# An Antibody Fv on a Helical Face of a TACK-Group ATPase

## The Two Partners

The target is an ATPase from the TACK group of archaea; the chain shown may be only one of its domains. The binder is an antibody Fv, a heavy and a light variable domain, each numbered sequentially from its first residue.

Target: MVVKVVKRNGSVEEFAREKLVTSILKTGSDLCTARELAEEVERHFAGRDEVKSEEIRSKVLELLKEKDVRLYENWIVYDRAVKKRL

Starting binder: VH: QVQLKESGPGLVQPSQTLSLTCTVSGFSSTVYIDNWVRQATGRGLEWMGGVARSGLTFYNSALKSRLTITRDTSKSQVFLKMHSLQSEDTATYYCARDTLLDSSYNLIMVAWGQGTTVTVSS VL: DIQMTQSPASLSASLGETVTIECRASEDIDGYLAWYQQKPGKSPQLLIYNADNLFTGVPSRFSGSGSGTQYSLKINSLQSEDVASYFCQHNYSTPETFGGGTKLELK

Computed backbone of the complex, before any changes:
Amino acid sequence: MVVKVVKRNGSVEEFAREKLVTSILKTGSDLCTARELAEEVERHFAGRDEVKSEEIRSKVLELLKEKDVRLYENWIVYDRAVKKRL
Amino acid sequence: QVQLKESGPGLVQPSQTLSLTCTVSGFSSTVYIDNWVRQATGRGLEWMGGVARSGLTFYNSALKSRLTITRDTSKSQVFLKMHSLQSEDTATYYCARDTLLDSSYNLIMVAWGQGTTVTVSS
Amino acid sequence: DIQMTQSPASLSASLGETVTIECRASEDIDGYLAWYQQKPGKSPQLLIYNADNLFTGVPSRFSGSGSGTQYSLKINSLQSEDVASYFCQHNYSTPETFGGGTKLELK
């Protein structure tokens, strides 16, 4: 089952769990946590044909804040520092 | 709300090191970056660098080789140190806080200090 | 680095006129754009964030629009207190960069 991600500019790409895992790792999480959260995000949007990238970003931030507020803060700060946003 | 105030020398000599302090007071969100931005007379604004609440630092690559930004959380202060000053470093220096305004999770440079003018001359 | 190009560099207008200031980014900044007003001798003050969101306390005669690489600030019904320099800024990535500014004067 392939969820399509719609970017703000209207471009569409397939959801890539490993891209999300990499983004979560950049916040300073361990690999187990990054994979666990990426799976939870994928499950949350399962059954959707298309999801806006903003919806994915918001869900990731919600889960990070619940898991470890330091990772949440790092995501927000680091997201601007790296051009390759979700 | 958050208030920022810059302090430091008004006049420095070429080749010396600039040291500025930004003192932050008031309530703010839990996610922020404190930035240094400068403006030479009659010119645009130049982002120099910043430091996040976590201590993570960011620098303008054009200035990185001579610029250090640090902070002291116990005193709510942010520091700028810049080596090898030249006349083109004459500017007004601002500190400004990026913070979250709404649920977009975008950091926005909302609060600005009054600025401090630094003149580099013999 | 993303470069921000503002136009015009200076602008003269009469009270009550509508003016538009343009800002172009060298790359798609996905609406990560802010507008600032700077009165002489003062620090910049936020007007618009996220391209079209009016900051609290800013008069509704100010509005922002645009997407991708092209953005605009519009001032309806110009008032005397609107005499200032105006700057756009992207916050899409590091470094954040500013436009060169637009100096607005009354005729």

## The Site

The antibody sits on two target helices. One offers R57, S58, L61 and E62; the other runs from V69 past Y72, E73, I76 and V77 to R80 and A81. The loop residues R8 and K84 lie at the edge. The surface is therefore mixed: a greasy strip around I76 and V77, an acid at E73, and a basic stretch from R80 to R85.

In the starting design, the heavy chain covers the strip and the light chain lies along the basic end. A structure prediction model supplies every pose and every verdict on binding here; no assay has tested any of them. Each variant is compared with the template, the best design so far.

## The I76 Strip and the Light-Chain Edge

The first variant carries two mutations: L to F at heavy position 107 and E to R at light position 27. In the template, heavy L107 packs against target I76 and V77, while light E27 forms a salt bridge with target K83. Predicted binding is greatly reduced, and the template stays. The model places neither new side chain reliably, so there are no contacts to read. A likely factor is charge, since R27 would bring a positive group towards the basic K83, but F107 may matter as much.

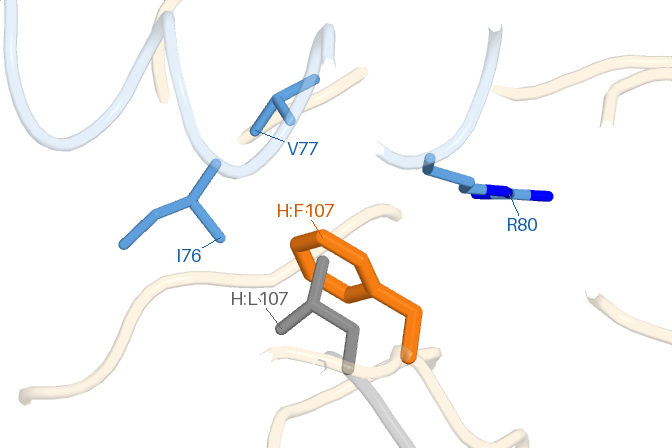
L to F at heavy position 107, with the old side chain in gray, the new one in orange, and target residues I76, V77 and R80 in blue. Here and below, any dashes link polar atoms that lie close in one sampled model; the description keeps to bonds found in a majority of the models.

The next variant changes neighbors in light CDR-L3: S to D at position 93 and T to E at position 94. S93 packs on target K83, and T94 pairs backbone to backbone with target R80. Predicted binding is unchanged, and the template is kept. D93 makes only faint contact near R80, A81 and V82, while E94 pairs with the backbone of A81 and packs there. The survival of a backbone pairing probably helps these mutations to be tolerated.

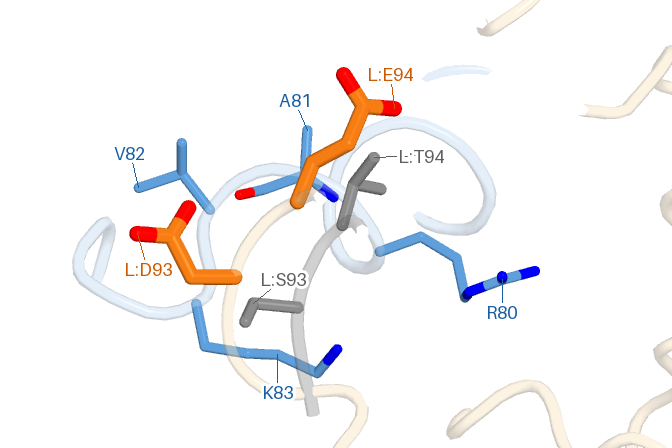
S to D at light position 93 and T to E at light position 94, near target R80, A81, V82 and K83.

## R80 and Its Neighbors

Two heavy-chain mutations come next: I to F at position 33 and D to W at position 98. I33 packs on target V77; D98 forms a salt bridge with target R80. The pair is predicted to be damaging, and the template stands. F33 still packs on V77, but W98 only stacks against R80, and the backbone hydrogen bonds from heavy S104 and Y105 to target R57 disappear. The likely cost is an acid exchanged for an uncharged ring beside a basic residue.

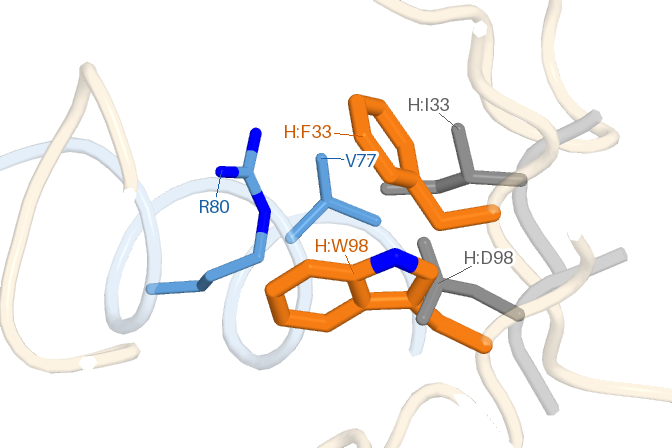
I to F at heavy position 33 and D to W at heavy position 98, with target V77 and R80.

Back in light CDR-L3, a variant combines Y to A at position 92 with S to E at position 93. Y92 packs on target R85 and bonds to it through its backbone; S93 packs on K83. Predicted binding is unchanged, and neither mutation is carried forward. A92 loses the ring's packing but keeps the backbone hydrogen bond, and E93 still packs on K83. That bond does not depend on the side chain, which may be why the loss of the ring is tolerated.

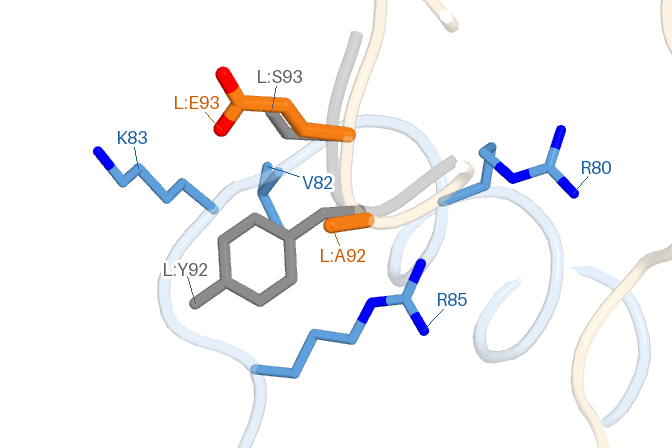
Y to A at light position 92 and S to E at light position 93, with target R80, V82, K83 and R85.

A triple variant has I to E at heavy position 33, D to W at light position 30 and T to D at light position 94. Besides I33 on V77 and T94 paired with R80, the template has light D30 packing on target R8 and bonding to it through its backbone. Predicted binding is reduced, so the template remains. Yet E33 and D94 both gain salt bridges with R80, and W30 still packs on R8, though without the backbone bond. The contacts do not explain the drop; added charge pairs evidently need not improve the prediction.

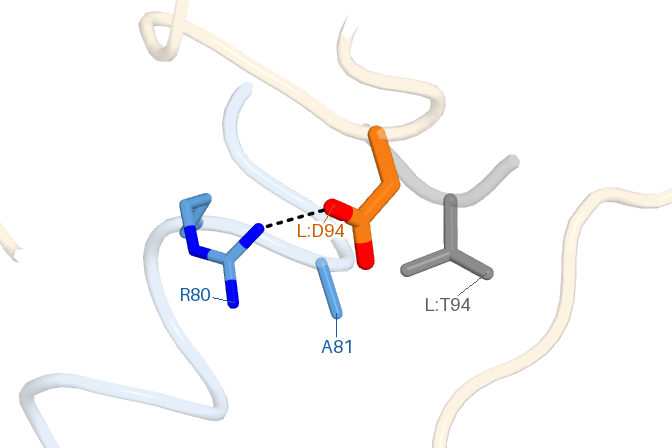
T to D at light position 94, with target R80 and A81.

Another triple variant joins L to I at heavy position 100, S to K at light position 93 and E to D at light position 96. L100 packs on target I76, S93 on K83, and E96 both packs on R80 and forms a salt bridge with it. Predicted binding is improved, and all three mutations enter the template. The direct contacts barely change: I100 stays on I76, K93 on K83, and D96 keeps the salt bridge. Around them, heavy I33 moves from V77 to R80, heavy N35 bonds to R80, and the backbone of heavy S103 bonds to target S58. These additions may account for the gain, but no single mutation can claim it.

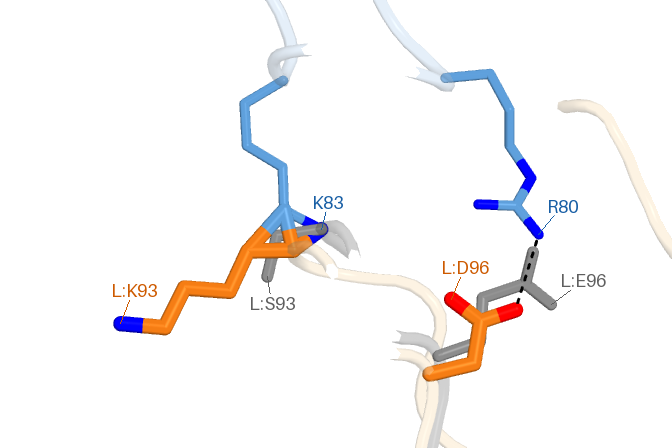
S to K at light position 93 and E to D at light position 96, with the old binder laid onto the new pose near target R80 and K83.

## E73, R80 and the R8 Loop

Two mutations then alter the heavy chain: S to P at position 29 in CDR-H1 and S to N at position 54 in CDR-H2. Neither serine has a steady contact with the target. The change is predicted to be advantageous, and both mutations join the template. P29 still touches nothing steadily, whereas N54 packs on target E73, bonds to it through its backbone, and hydrogen-bonds to N74. A polar amide suits this polar patch, so N54 is the likelier contributor, though the two were not separated.

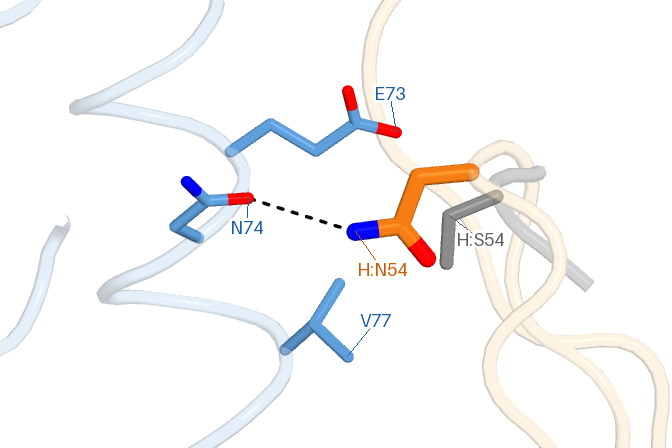
S to N at heavy position 54, with target E73, N74 and V77.

The following variant has D to A at heavy position 98 and D to E at light position 96. Both aspartates form salt bridges with target R80. Predicted binding is reduced, and the template is retained. A98 has no steady contact; E96 keeps its salt bridge and adds packing on target L86. The whole pose moves, and N54 leaves E73 for V77. Losing one of R80's two acidic partners is a plausible cause.

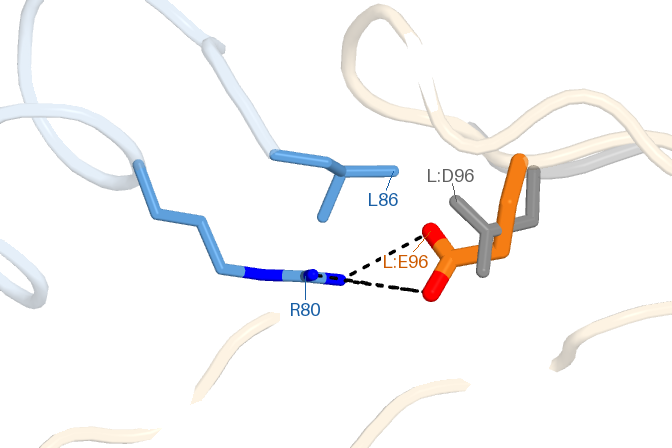
D to E at light position 96, with the old binder laid onto the new pose near target R80 and L86.

A further variant pairs L to Q at heavy position 107 with D to W at light position 30. L107 now packs on target I76 and R80, and D30 packs on R8. Predicted binding is greatly reduced, and the template does not change. Q107 keeps only I76, while W30 spreads over K7, R8 and N9 and bonds to R8 through its backbone. The light chain thus gains contact, so the polar Q107 on a greasy strip is the more likely fault.

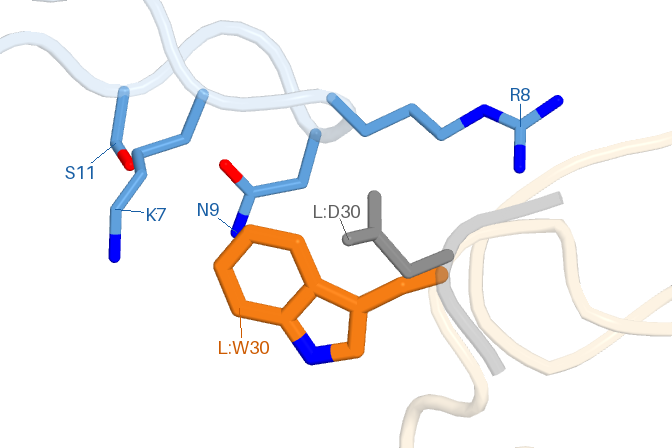
D to W at light position 30, with target K7, R8, N9 and S11.

## The Helix from R57 to L61

Here the mutations are N to S at heavy position 54, undoing an earlier change, and Y to D at heavy position 105. N54 holds E73 and N74; Y105 packs on target S58, L61 and Y72, and its backbone bonds to R57. The pair is predicted to be severely damaging, and the template is unaltered. S54 grazes N74. D105 touches L61 and Y72 and gains a salt bridge with K65, but the R57 bond is gone, as is the salt bridge between heavy R53 and E73. A small acid probably cannot replace the broad aromatic ring.

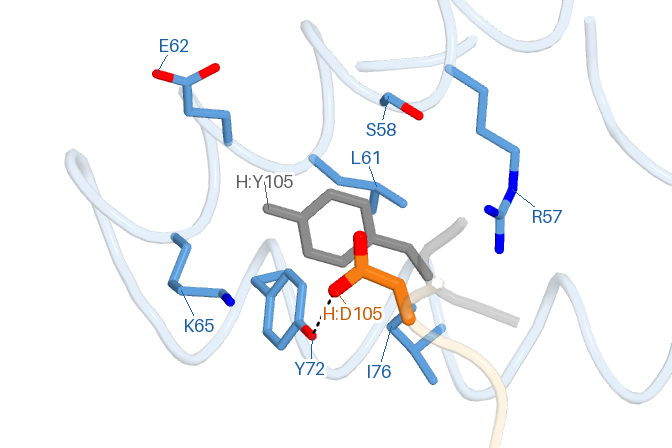
Y to D at heavy position 105, with target R57, S58, L61, E62, K65, Y72 and I76.

The next variant has S to M at heavy position 103 and Y to F at light position 32. S103 bonds to target S58 through its backbone, and Y32 packs on R8 and K84. Predicted binding is unchanged, and neither mutation is adopted. M103 keeps the backbone bond, and F32 still packs on K84. Since F32 lacks only the hydroxyl, the ring is probably the useful part of Y32 here.

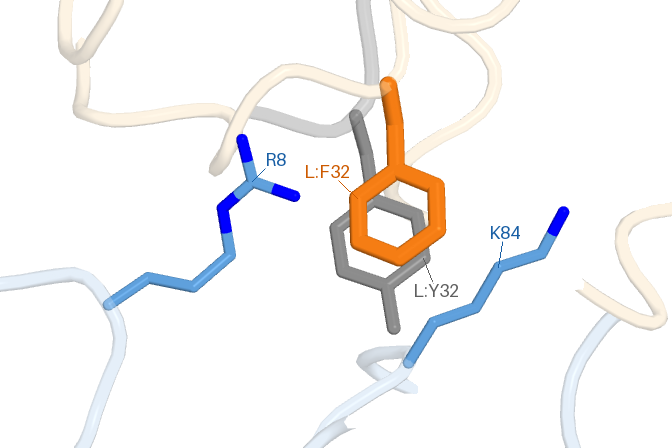
Y to F at light position 32, with target R8 and K84.

## R80 and the Light-Chain Backbone

Three mutations are combined: V to L at heavy position 31, D to Q at heavy position 98 and N to T at light position 91. V31 packs on target Y72, E73 and I76; D98 holds R80 by a salt bridge; N91 packs on R80 and bonds to K84 through its backbone. Predicted binding is reduced, and the template persists. L31 keeps all its contacts, but Q98 only brushes R80 and T91 only brushes K84. Q98 is polar but uncharged, so the lost salt bridge is a likely contributor, perhaps alongside T91.

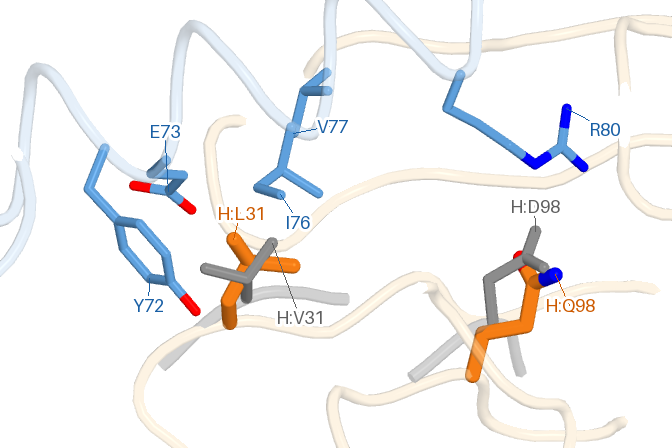
V to L at heavy position 31 and D to Q at heavy position 98, with target Y72, E73, I76, V77 and R80.

In the light chain, N to T at position 53 accompanies T to L at position 94. N53 has no steady contact; the side chain of T94 hydrogen-bonds to the backbone of target A81. Predicted binding is improved, and both mutations are carried forward. T53 remains without contact, while L94 packs on A81 and pairs with it backbone to backbone. A greasy side chain against alanine is a reasonable explanation, with T53's share unknown.

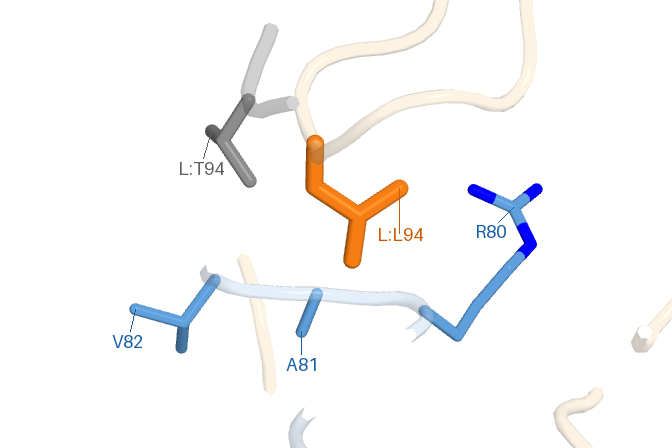
T to L at light position 94, with target R80, A81 and V82.

## From the R57 Helix Back to R80

N to S at heavy position 54 returns, now with Y to G at heavy position 105. The template's N54 packs on E73 and bonds to it through its backbone, and Y105 has the same contacts as before. Predicted binding is greatly reduced, and the template holds. S54 has no steady contact, G105 only skims L61 and I76, and R53 again loses E73. Glycine has no side chain to fill the space of the ring, which probably explains much of the loss.

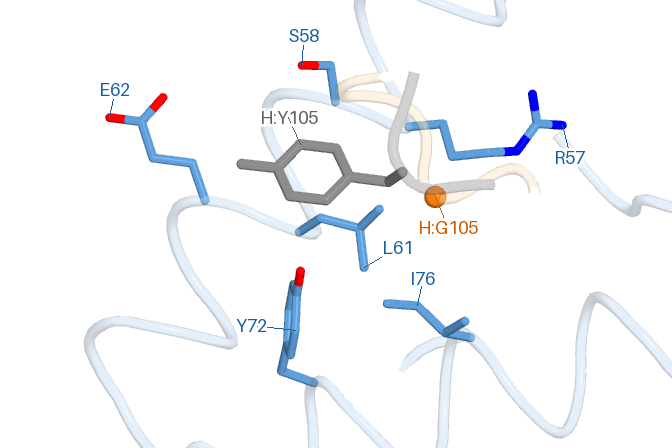
Y to G at heavy position 105, with target R57, S58, L61, E62, Y72 and I76.

Another variant carries R to N at heavy position 53 and L to F at light position 94. R53 packs on E73 and forms a salt bridge with it; L94 packs on and pairs with A81. Together they are predicted to be damaging, and the template is preserved. N53 manages a hydrogen bond to E73, while F94 keeps the pairing and also packs on R80. With the light-chain contacts intact, the lost charge pair at E73 is the likelier cause.

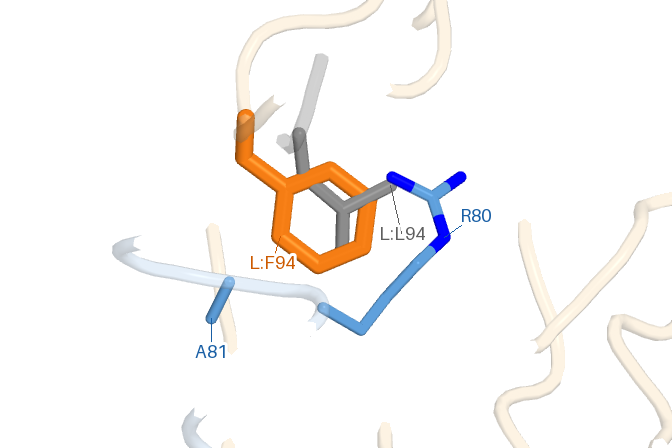
L to F at light position 94, with target R80 and A81.

The last variant changes heavy CDR-H3 twice: D to T at position 98 and M to W at position 109. D98 forms its salt bridge with R80, and M109 lies only marginally against the same residue. Predicted binding is reduced, and neither mutation is kept. T98 and W109 both lack steady contact, and L94 loses its backbone pairing with A81. The missing negative charge at position 98 is again a plausible reason.

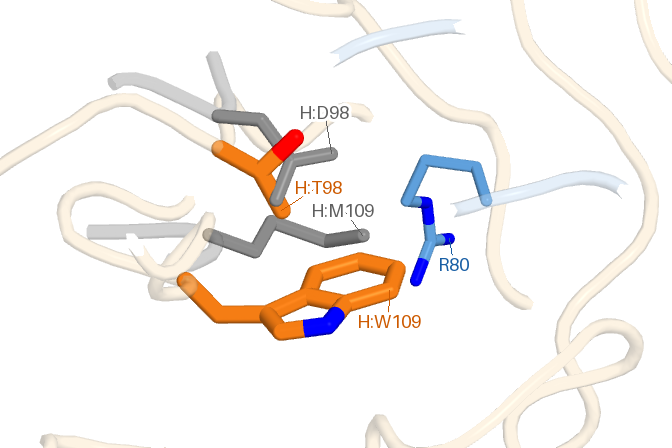
D to T at heavy position 98 and M to W at heavy position 109, with target R80.

## The Final Complex

The best design is therefore the template that contains L94. It differs from the start by P29, N54 and I100 in the heavy chain and T53, K93, L94 and D96 in the light chain. Its predicted binding is greatly improved over the start, and the model is confident of the interface.

Final binder: VH: QVQLKESGPGLVQPSQTLSLTCTVSGFSPTVYIDNWVRQATGRGLEWMGGVARNGLTFYNSALKSRLTITRDTSKSQVFLKMHSLQSEDTATYYCARDTILDSSYNLIMVAWGQGTTVTVSS VL: DIQMTQSPASLSASLGETVTIECRASEDIDGYLAWYQQKPGKSPQLLIYNADTLFTGVPSRFSGSGSGTQYSLKINSLQSEDVASYFCQHNYKLPDTFGGGTKLELK

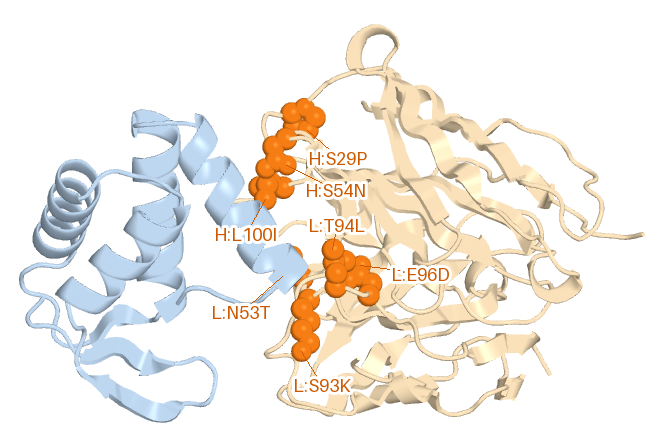
The whole final complex, with the target in pale blue, the binder in pale orange, and the side chains that differ from the start as orange spheres.

## What This Target Wants from a Binder

The predictions favor an acid at heavy position 98, facing R80. W, A, Q and T all coincide with reduced predicted binding there, though always beside other mutations. D at light position 96 supplies a second acid, and E there keeps the salt bridge, so the choice between them is less certain. More acid is not automatically better, as E33 and D94 show.

Heavy position 105 calls for a large aromatic residue over L61 and Y72; D and G both fare very badly, each time with N54 also lost. Heavy position 107 favors leucine on the greasy strip, since F and Q each appear in a greatly weakened variant. At E73, the predictions favor R at heavy position 53 and N at position 54, although neither is tested alone.

Along the light-chain edge, backbone bonds matter more visibly than particular side chains. Position 94 does best with leucine, position 93 accepts several residues, and the rings at 92 and 32 can be trimmed to A and F without predicted loss in the pairs tried. What to avoid is uncharged residues opposite R80, small or charged ones in place of Y105, and polar ones at position 107.